# Substitutions in a minibinder against a Ferrimicrobium HDOD protein

The binder covered a mostly helical surface of an HDOD domain-containing protein from Ferrimicrobium sp. Leucine, valine, methionine and several small residues gave this surface a nonpolar character, interrupted by an aspartate and bordered by basic side chains and a proline-containing loop. All structures and binding effects described here were computed, and none was measured.

Target sequence: MDLISVEDINQRIEVLEASHAVATRLLALVERDDVGAREVATVLSADPVLVQRIMRMANSAYYGTGGRVRELHAAIAILGFDAVKSLALTSFVEGTGTITPQDWEHSITSAVGAAEVARMIGADQQQAFSLALLHDIGEAVIASLDSTFHELLTNRRAVPLTADGELTMLAVERKRYGLHHAAIGADMLESWNFHPDLVQAVAQHHTPKGSLSRTHAALVDGDRIAHLITCGLSIDQIRETPMVLLPHYVDDARLAGVMANVQARSAAMIADLF

Starting binder sequence: SEVEAVVEQYRRLRESIAGLDPENPDVKAKMAQADPLLTKIEKYLEKNNDPDNPIVQFLQGFVKFFRFADKLLRQ

This is the structural model for those sequences.
């Protein structure tokens, strides 16, 4: 296996953009200060599969709309532009066959977890949700190059998150591919003109150092919550497991309630997307 | 317990080489020190295999992940 270079990543991003005209138009449109939900709806209406996904998400129990959203522009207003952008970009990458239902489940659970942490620490909930939805998008590039990668992800998700486990996974990726998934994902977001603070948060979501921005902190904790939920252990079993990475901003007294809330709310969203 | 001490020793050794070049001789030497610790955990699991025990579940996943990761790191 040849090493993945920045040029190889940029090449794949260009191919994705060329084959997803709606994504390219959407990225250009949402950079304007005067864009409204109806203009975004017009661009998205060219992709009926994406429209259906947006409508399903807006009508999910997570948003509490009672299933009453009937117009695309109303769904866009409910989700917000950041979430619509993240969902569209993830859906376009999914179209390459490199994103599994388990990958989606992790991304959505991380997004719901990040939004909950953001609410608790006074960060932008929608920004945290939207960033977490995309945070592992670099894994799709690796999966396109190596059919064994999903086995590594499955094994990783079967155990509680530990610092040594995260760093070991990044080391495996660096050795085999030249870059790890967080760096690849950050390069993709940079090419899509995301704010440098958000690009850095994705680049360092497994290697947080020093004083983190609140959105970066929410991403790290949301990802940790998602892993705790996915490993299938009860709260008592997690507490008995040595060296598990716990969310920094969720104290022990709150952890069980936060996990139950995130699990229930993410399940409500996931159930309507598939 | 003894197995918890082995897990902690493995974790500390793993952290000391985290993010370093796997081809570094010092890293290779530390990985060779780590392998017997995984073997000790596997031997514990041969004797302690209750599928409903959460510590057994954790240790099984732990060994499975790190054995798989090490296989990939060594090619």
């Amino acid at each position: 296996m040849d090493l993945i270079s920045v040029e190889d990543i940029n090449q794949r991003i260009e191919v994705l953009e060329a084959s997803h005209a709606v994504a390219t138009r959407l990225l250009a449109l949402v950079e304007r200060d005067d864009v409204g939900a109806r203009e975004v709806a017009t661009v998205l209406s060219a992709d009926p599969v994406l429209v259906q996904r947006i409508m399903r998400m807006a009508n999910s129990a997570y948003y509490g709309t009672g299933g009453r959203v009937r117009e695309l522009h109303a769904a866009i207003a409910i989700l917000g532009f950041d979430a619509v952008k993240s969902l569209a970009l993830t859906s376009f990458v999914e179209g390459t066959g490199t994103i599994t239902p388990q990958d989606w489940e992790h991304s959505i659970t991380s997004a719901v977890g990040a939004a909950e942490v953001a609410r608790m620490i006074g960060a932008d909930q929608q920004q945290a949700f939207s960033l977490a939805l995309l945070h592992d998008i670099g894994e799709a590039v690796i999966a396109s190059l190596d059919s064994t990668f999903h086995e590594l992800l499955t094994n990783r998700r079967a155990v509680p998150l530990t610092a040594d486990g995260e760093l070991t996974m990044l080391a495996v990726e660096r050795k085999r591919y030249g870059l790890h998934h967080a760096a690849i994902g950050a390069d993709m977001l940079e090419s899509w003109n995301f704010h440098p603070d958000l690009v850095q948060a994705v680049a360092q979501h497994h290697t947080p150092k020093g004083s983190l921005s609140r959105t970066h902190a929410a991403l790290v904790d949301g990802d940790r919550i998602a892993h705790l939920i996915t490993c299938g252990l009860s709260i008592d079993q997690i507490r008995e497991t040595p060296m598990v990475l716990l969310p920094h901003y969720v104290d022990d007294a709150r952890l069980a309630g936060v996990m139950a809330n995130v699990q229930a709310r993410s399940a409500a969203m996931i159930a309507d997307l598939f | 317990s003894e197995v918890e001490a082995v897990v902690e020793q493995y974790r500390r050794l793993r952290e000391s080489i985290a993010g370093l070049d796997p081809e570094n001789p010092d890293v290779k030497a530390k990985m060779a020190q780590a392998d017997p610790l995984l073997t000790k955990i596997e031997k514990y699991l041969e004797k302690n295999n209750d599928p409903d025990n959460p510590i057994v579940q954790f240790l099984q996943g732990f060994v499975k992940f790190f054995r798989f990761a090490d296989k990939l790191l060594r090619q």

The 75-residue binder met the target mainly through its first and third helices. Helix 1 lay near the target's D164, L167 and M243, while helix 3 ran along the stretch from E151 to R176 and also reached Q237 and T241.

## F to I at position 66

Changing F to I at position 66, in helix 3, was predicted to diminish binding. The phenylalanine had rested against the target's D164, G165 and T168, whereas the mutant could not be placed reliably. Glycine leaves the backbone of a helix exposed, and a flat ring probably covered it better than a branched side chain could.

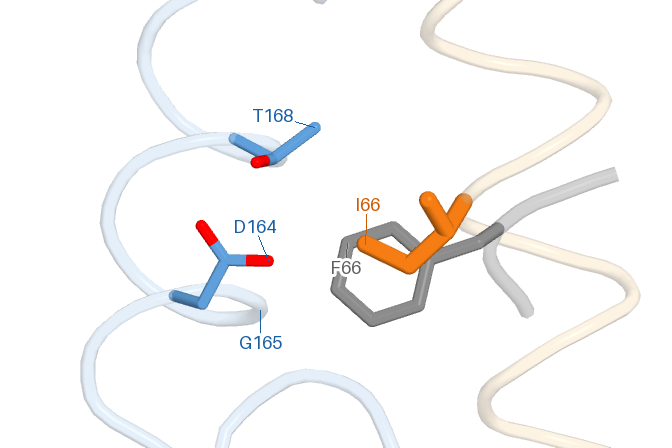
F to I at position 66 beside target residues D164, G165 and T168, with the old side chain gray, the new one orange and the target's residues blue. The close-ups each come from a single predicted structure, whose polar contacts are dashed; some don't hold up in repeat predictions, and the text doesn't count them.

## F to Y at position 68

The mutant with F to Y at position 68 was expected to be a weaker binder than the start. This helix 3 ring had contacted the target's E151 and L152. With tyrosine there was no dependable model of the complex, so one can only infer that the added hydroxyl was crowded or poorly solvated.

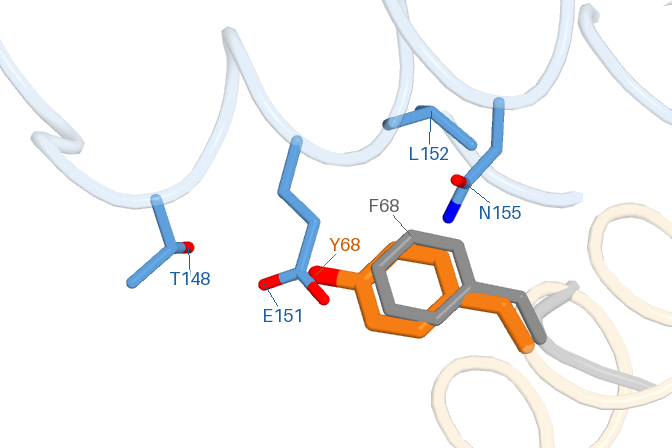
F to Y at position 68, with target residues T148, E151, L152 and N155.

## L to K at position 73

Substituting L to K at position 73, near the end of helix 3, was predicted to diminish binding, and the start remained the best design so far. Leucine had nestled against the target's A171, V172 and K175, with a backbone hydrogen bond to K175. The mutant's placement was uncertain, but lysine would bring a charge onto a nonpolar patch, next to another lysine.

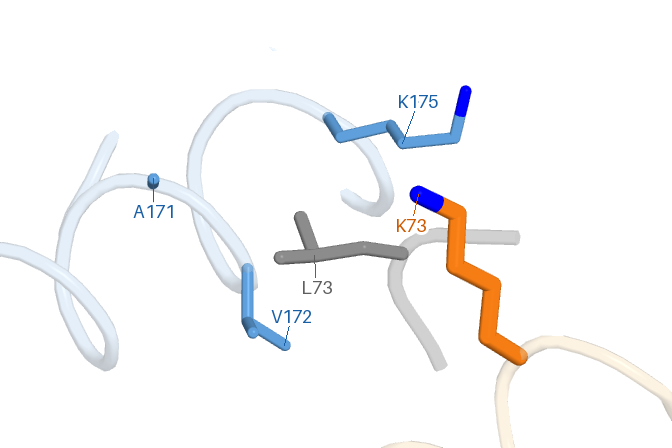
L to K at position 73, laid onto the earlier design's pose, with target residues A171, V172 and K175.

## R to A at position 11

In helix 1, R to A at position 11 was predicted to boost binding greatly. Alanine touched the same target residues as arginine, D164 and M243. Elsewhere, the binder's F68 and L72 both reached the target's T148, while its R14 lost a hydrogen bond to the target's T168.

An arginine next to an aspartate looks attractive, but this one had formed no salt bridge. Removing its bulk may have let the binder settle more closely. This mutant became the best design so far.

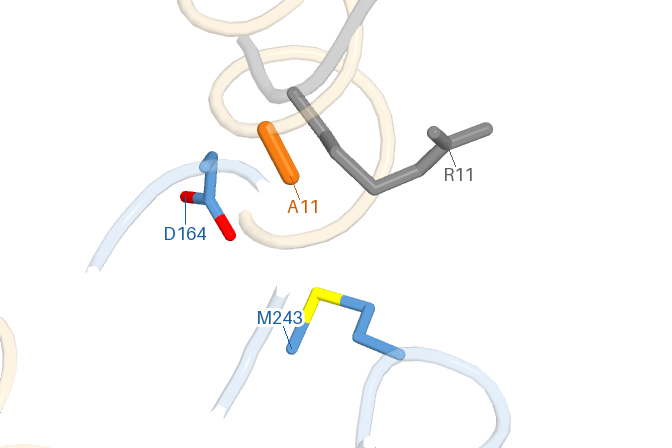
R to A at position 11, beside the target's D164 and M243.

## F to V at position 65

With A11 in place, F to V at position 65 was expected to give a much weaker binder. From helix 3, the phenylalanine had spanned the target's L152, N155, R156, G165, T168 and M169. No convincing complex emerged with valine, which is hydrophobic but was presumably too short to fill that space.

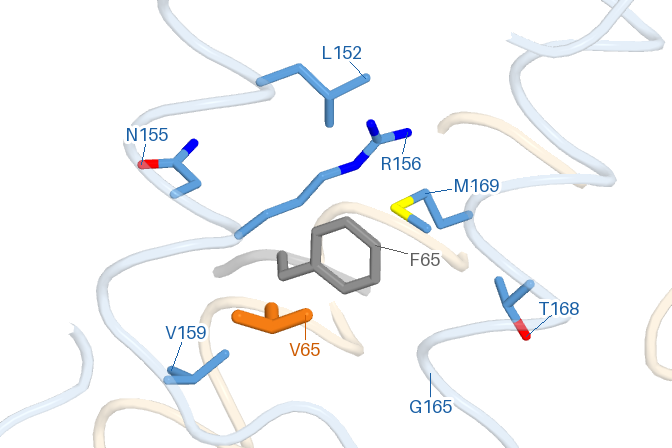
F to V at position 65, among target residues L152, N155, R156, V159, G165, T168 and M169.

## E to D at position 23

Predicted binding was essentially unchanged by E to D at position 23, and the substitution was not kept. This loop glutamate had formed a salt bridge with the target's K175 at the start, but had no stable partner in the best design so far. Aspartate only grazed K175. New contacts from the binder's I55 to the target's E240, and from its F58 to the target's T162 and P242, brought no evident benefit.

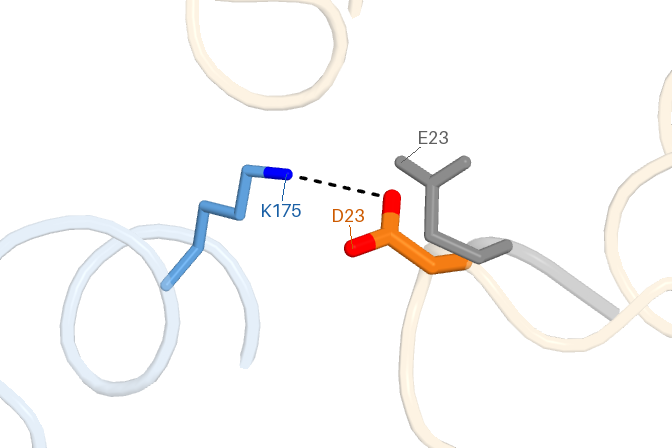
E to D at position 23, near the target's K175.

## R to K at position 14

A weaker binder was expected from R to K at position 14, in helix 1. Both side chains merely brushed the target's D164 and T168, so the local contacts did not explain the result. Farther away, the binder's F68 and L72 lost touch with the target's T148, which may reflect a small shift of the whole binder.

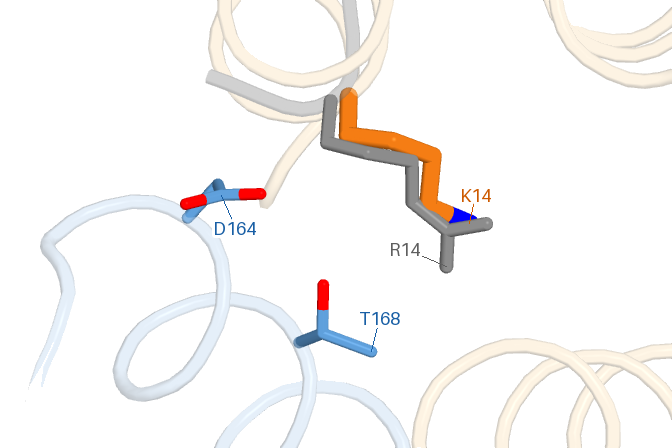
R to K at position 14, with target residues D164 and T168.

## L to M at position 72

The helix 3 substitution L to M at position 72 was predicted to diminish binding. Leucine had touched the target's T148, V172 and R176, and methionine kept only the latter two. The binder's K64, F65 and F68 also lost contact with the target's N155, L152 and T148, respectively, although its F58 gained the target's P242. Branched leucine may have braced this end of the helix better than flexible methionine.

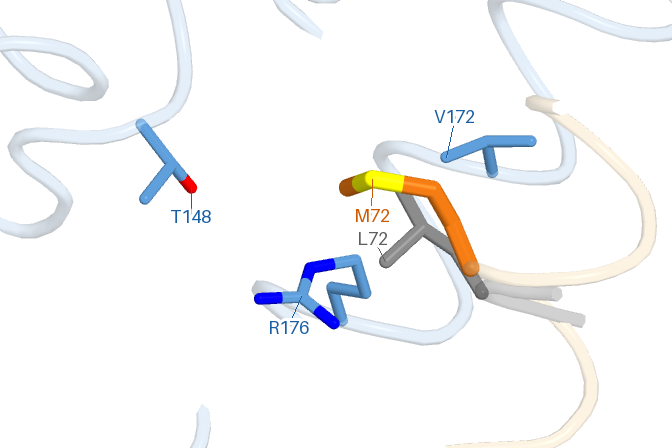
L to M at position 72, beside the target's T148, V172 and R176.

## L to Q at position 73

With L to Q at position 73, the design was expected to be a far weaker binder. Leucine had covered the target's A171, V172 and K175, but the mutant had no trustworthy binding position. Since neutral glutamine and charged lysine both fared poorly here, the likely common cause was the loss of hydrophobic packing.

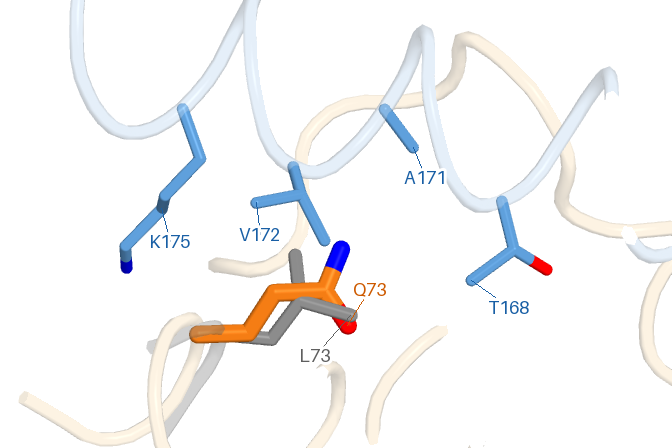
L to Q at position 73, with target residues T168, A171, V172 and K175.

## E to I at position 15

Changing E to I at position 15, in helix 1, was predicted to boost binding by a large margin. Glutamate had lain against the target's A163 and D164, putting two negative charges close together. Isoleucine kept both contacts and added the target's L167 and M243. The binder's R12 also reached M243, and its R14 regained the hydrogen bond to the target's T168.

The substitution probably both relieved repulsion and filled a hydrophobic patch. It was carried forward with A11 in the best design so far.

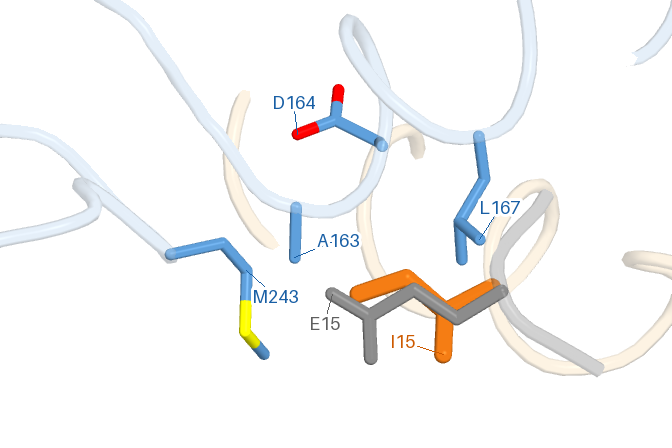
E to I at position 15, among target residues A163, D164, L167 and M243.

## F to N at position 65

The substitution F to N at position 65 was predicted to diminish binding sharply. Asparagine only skimmed the target's N155 and R156, giving up the ring's contacts with L152, G165, T168 and M169. The binder's L72 and L73 also lost packing against the target's T148 and K175, respectively. As with valine, a small side chain apparently could not replace the ring.

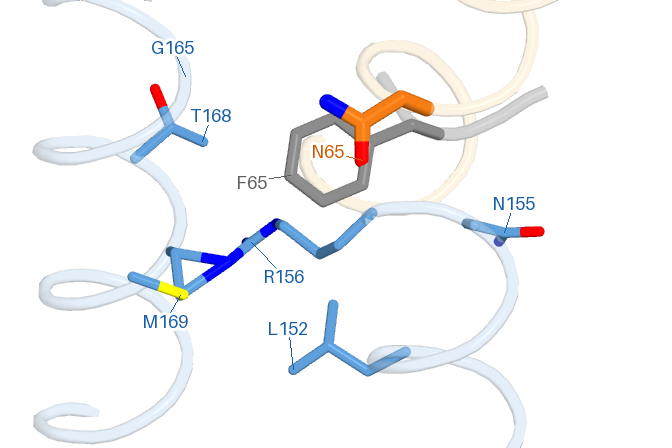
F to N at position 65, with the target's L152, N155, R156, G165, T168 and M169.

## E to N at position 4

Early in helix 1, E to N at position 4 left predicted binding about the same and was not retained. Glutamate had been near the target's like-charged E240. Asparagine instead touched the target's P242, while the binder's L72 lost contact with the target's R176. Repulsion at this edge may have mattered little because water could screen it.

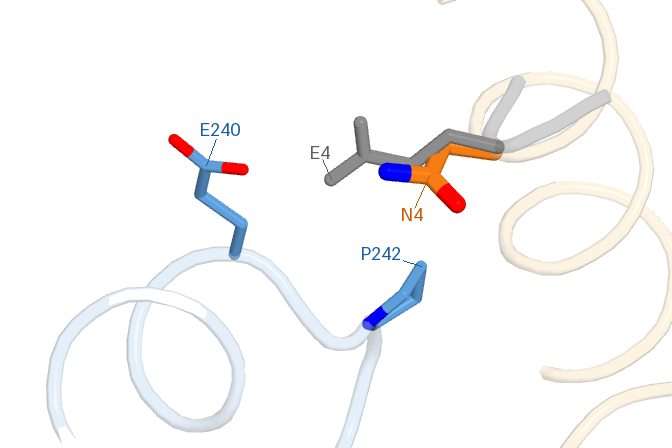
E to N at position 4, near target residues E240 and P242.

## F to Y at position 62

The mutant carrying F to Y at position 62, in helix 3, was expected to be a stronger binder. Phenylalanine had made only glancing contact with the target's V159 and D164. Tyrosine lay against D164 and hydrogen-bonded to it, which suggests that the added hydroxyl found a well-placed partner.

The binder also gained a backbone hydrogen bond from A18 to the target's R174 and a salt bridge from E23 to the target's K175, while its R14 lost the bond to the target's T168. Y62 joined A11 and I15 in the best design so far.

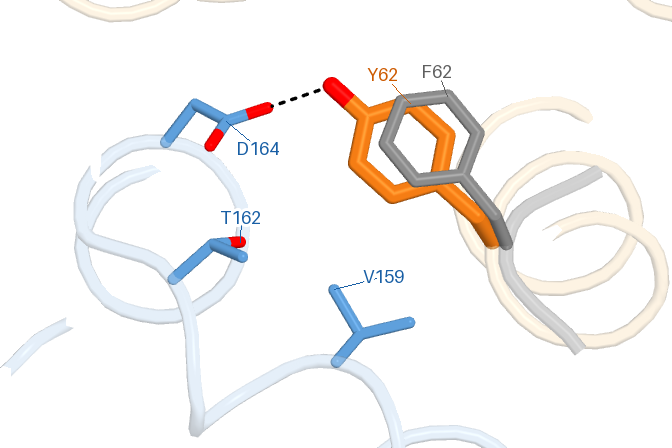
F to Y at position 62, beside the target's V159, T162 and D164.

## Q to D at position 75

At the binder's C terminus, Q to D at position 75 had no clear effect on predicted binding, so glutamine stayed. It had formed a backbone hydrogen bond to the target's K175 and another hydrogen bond to R176. Aspartate, despite its complementary charge, hardly reached K175, and the binder's E23 lost its salt bridge. These peripheral polar contacts seemed to contribute little.

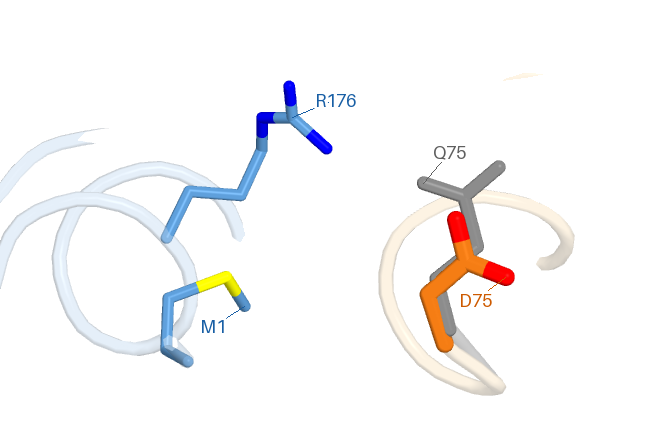
Q to D at position 75, with the target's M1 and R176.

## F to Q at position 66

Substituting F to Q at position 66 was expected to yield a weaker binder. Glutamine exchanged the ring's packing against the target's D164, G165 and T168 for a hydrogen bond to D164. The binder's R12 and I15 also came away from the target's M243, and its R14 from D164. Together with the isoleucine mutant, this suggested a need for a broad, flat side chain.

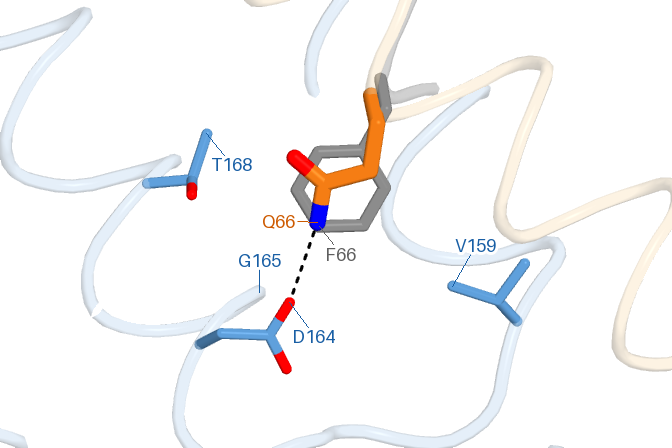
F to Q at position 66, among target residues V159, D164, G165 and T168.

## R to N at position 14

The change R to N at position 14 was predicted to diminish binding. Asparagine kept arginine's contact with the target's D164 and added a hydrogen bond to it, and the binder's F58 gained the target's T162. However, the binder's I15, A18 and L72 lost their respective links to the target's M243, R174 and T148. As with lysine, the losses appeared elsewhere, so arginine may have helped to orient the binder.

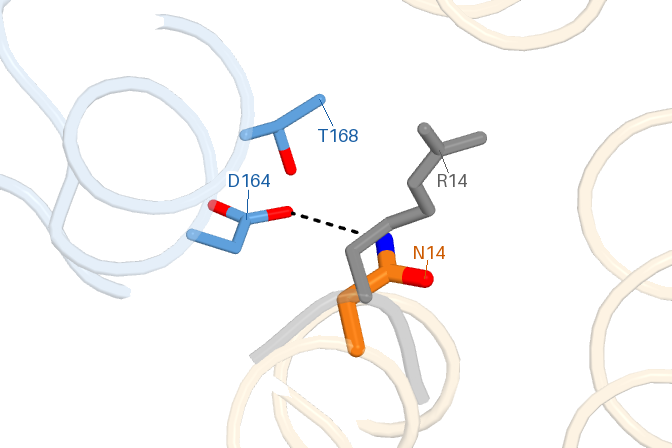
R to N at position 14, beside the target's D164 and T168.

## The final design and what the target favored

The best design overall combined R to A at position 11, E to I at position 15 and F to Y at position 62. It was expected to be a much stronger binder than the start, and its interface was modelled with confidence.

Final binder sequence: SEVEAVVEQYARLRISIAGLDPENPDVKAKMAQADPLLTKIEKYLEKNNDPDNPIVQFLQGYVKFFRFADKLLRQ

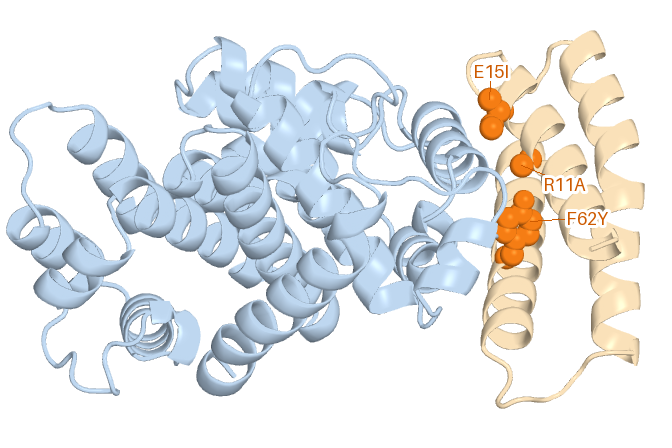
The whole final complex, with the target pale blue, the binder pale orange and the side chains that differ from the start as orange spheres.

The predictions favored an aromatic and hydrophobic face on the binder's helix 3. Phenylalanine suited position 65, between the target's L152 and M169, as well as position 66, over its G165, and position 68, against its E151 and L152. Leucines at positions 72 and 73 suited the patch around the target's V172. Tyrosine was preferred at position 62, where it could bond to the target's D164, but was disfavored at position 68. On helix 1, the predictions favored a small residue at position 11, arginine at 14 and a hydrophobic residue at 15, reaching the target's L167 and M243.

By the same predictions, the things to avoid were small side chains at binder position 65, polar ones at 73, methionine at 72, loss of the ring at 66, arginine at 11 and an acid at 15, beside the target's D164. Binder positions 4, 23 and 75 tolerated the substitutions tried. A new hydrogen bond was not enough to boost predicted binding when packing was lost along the way.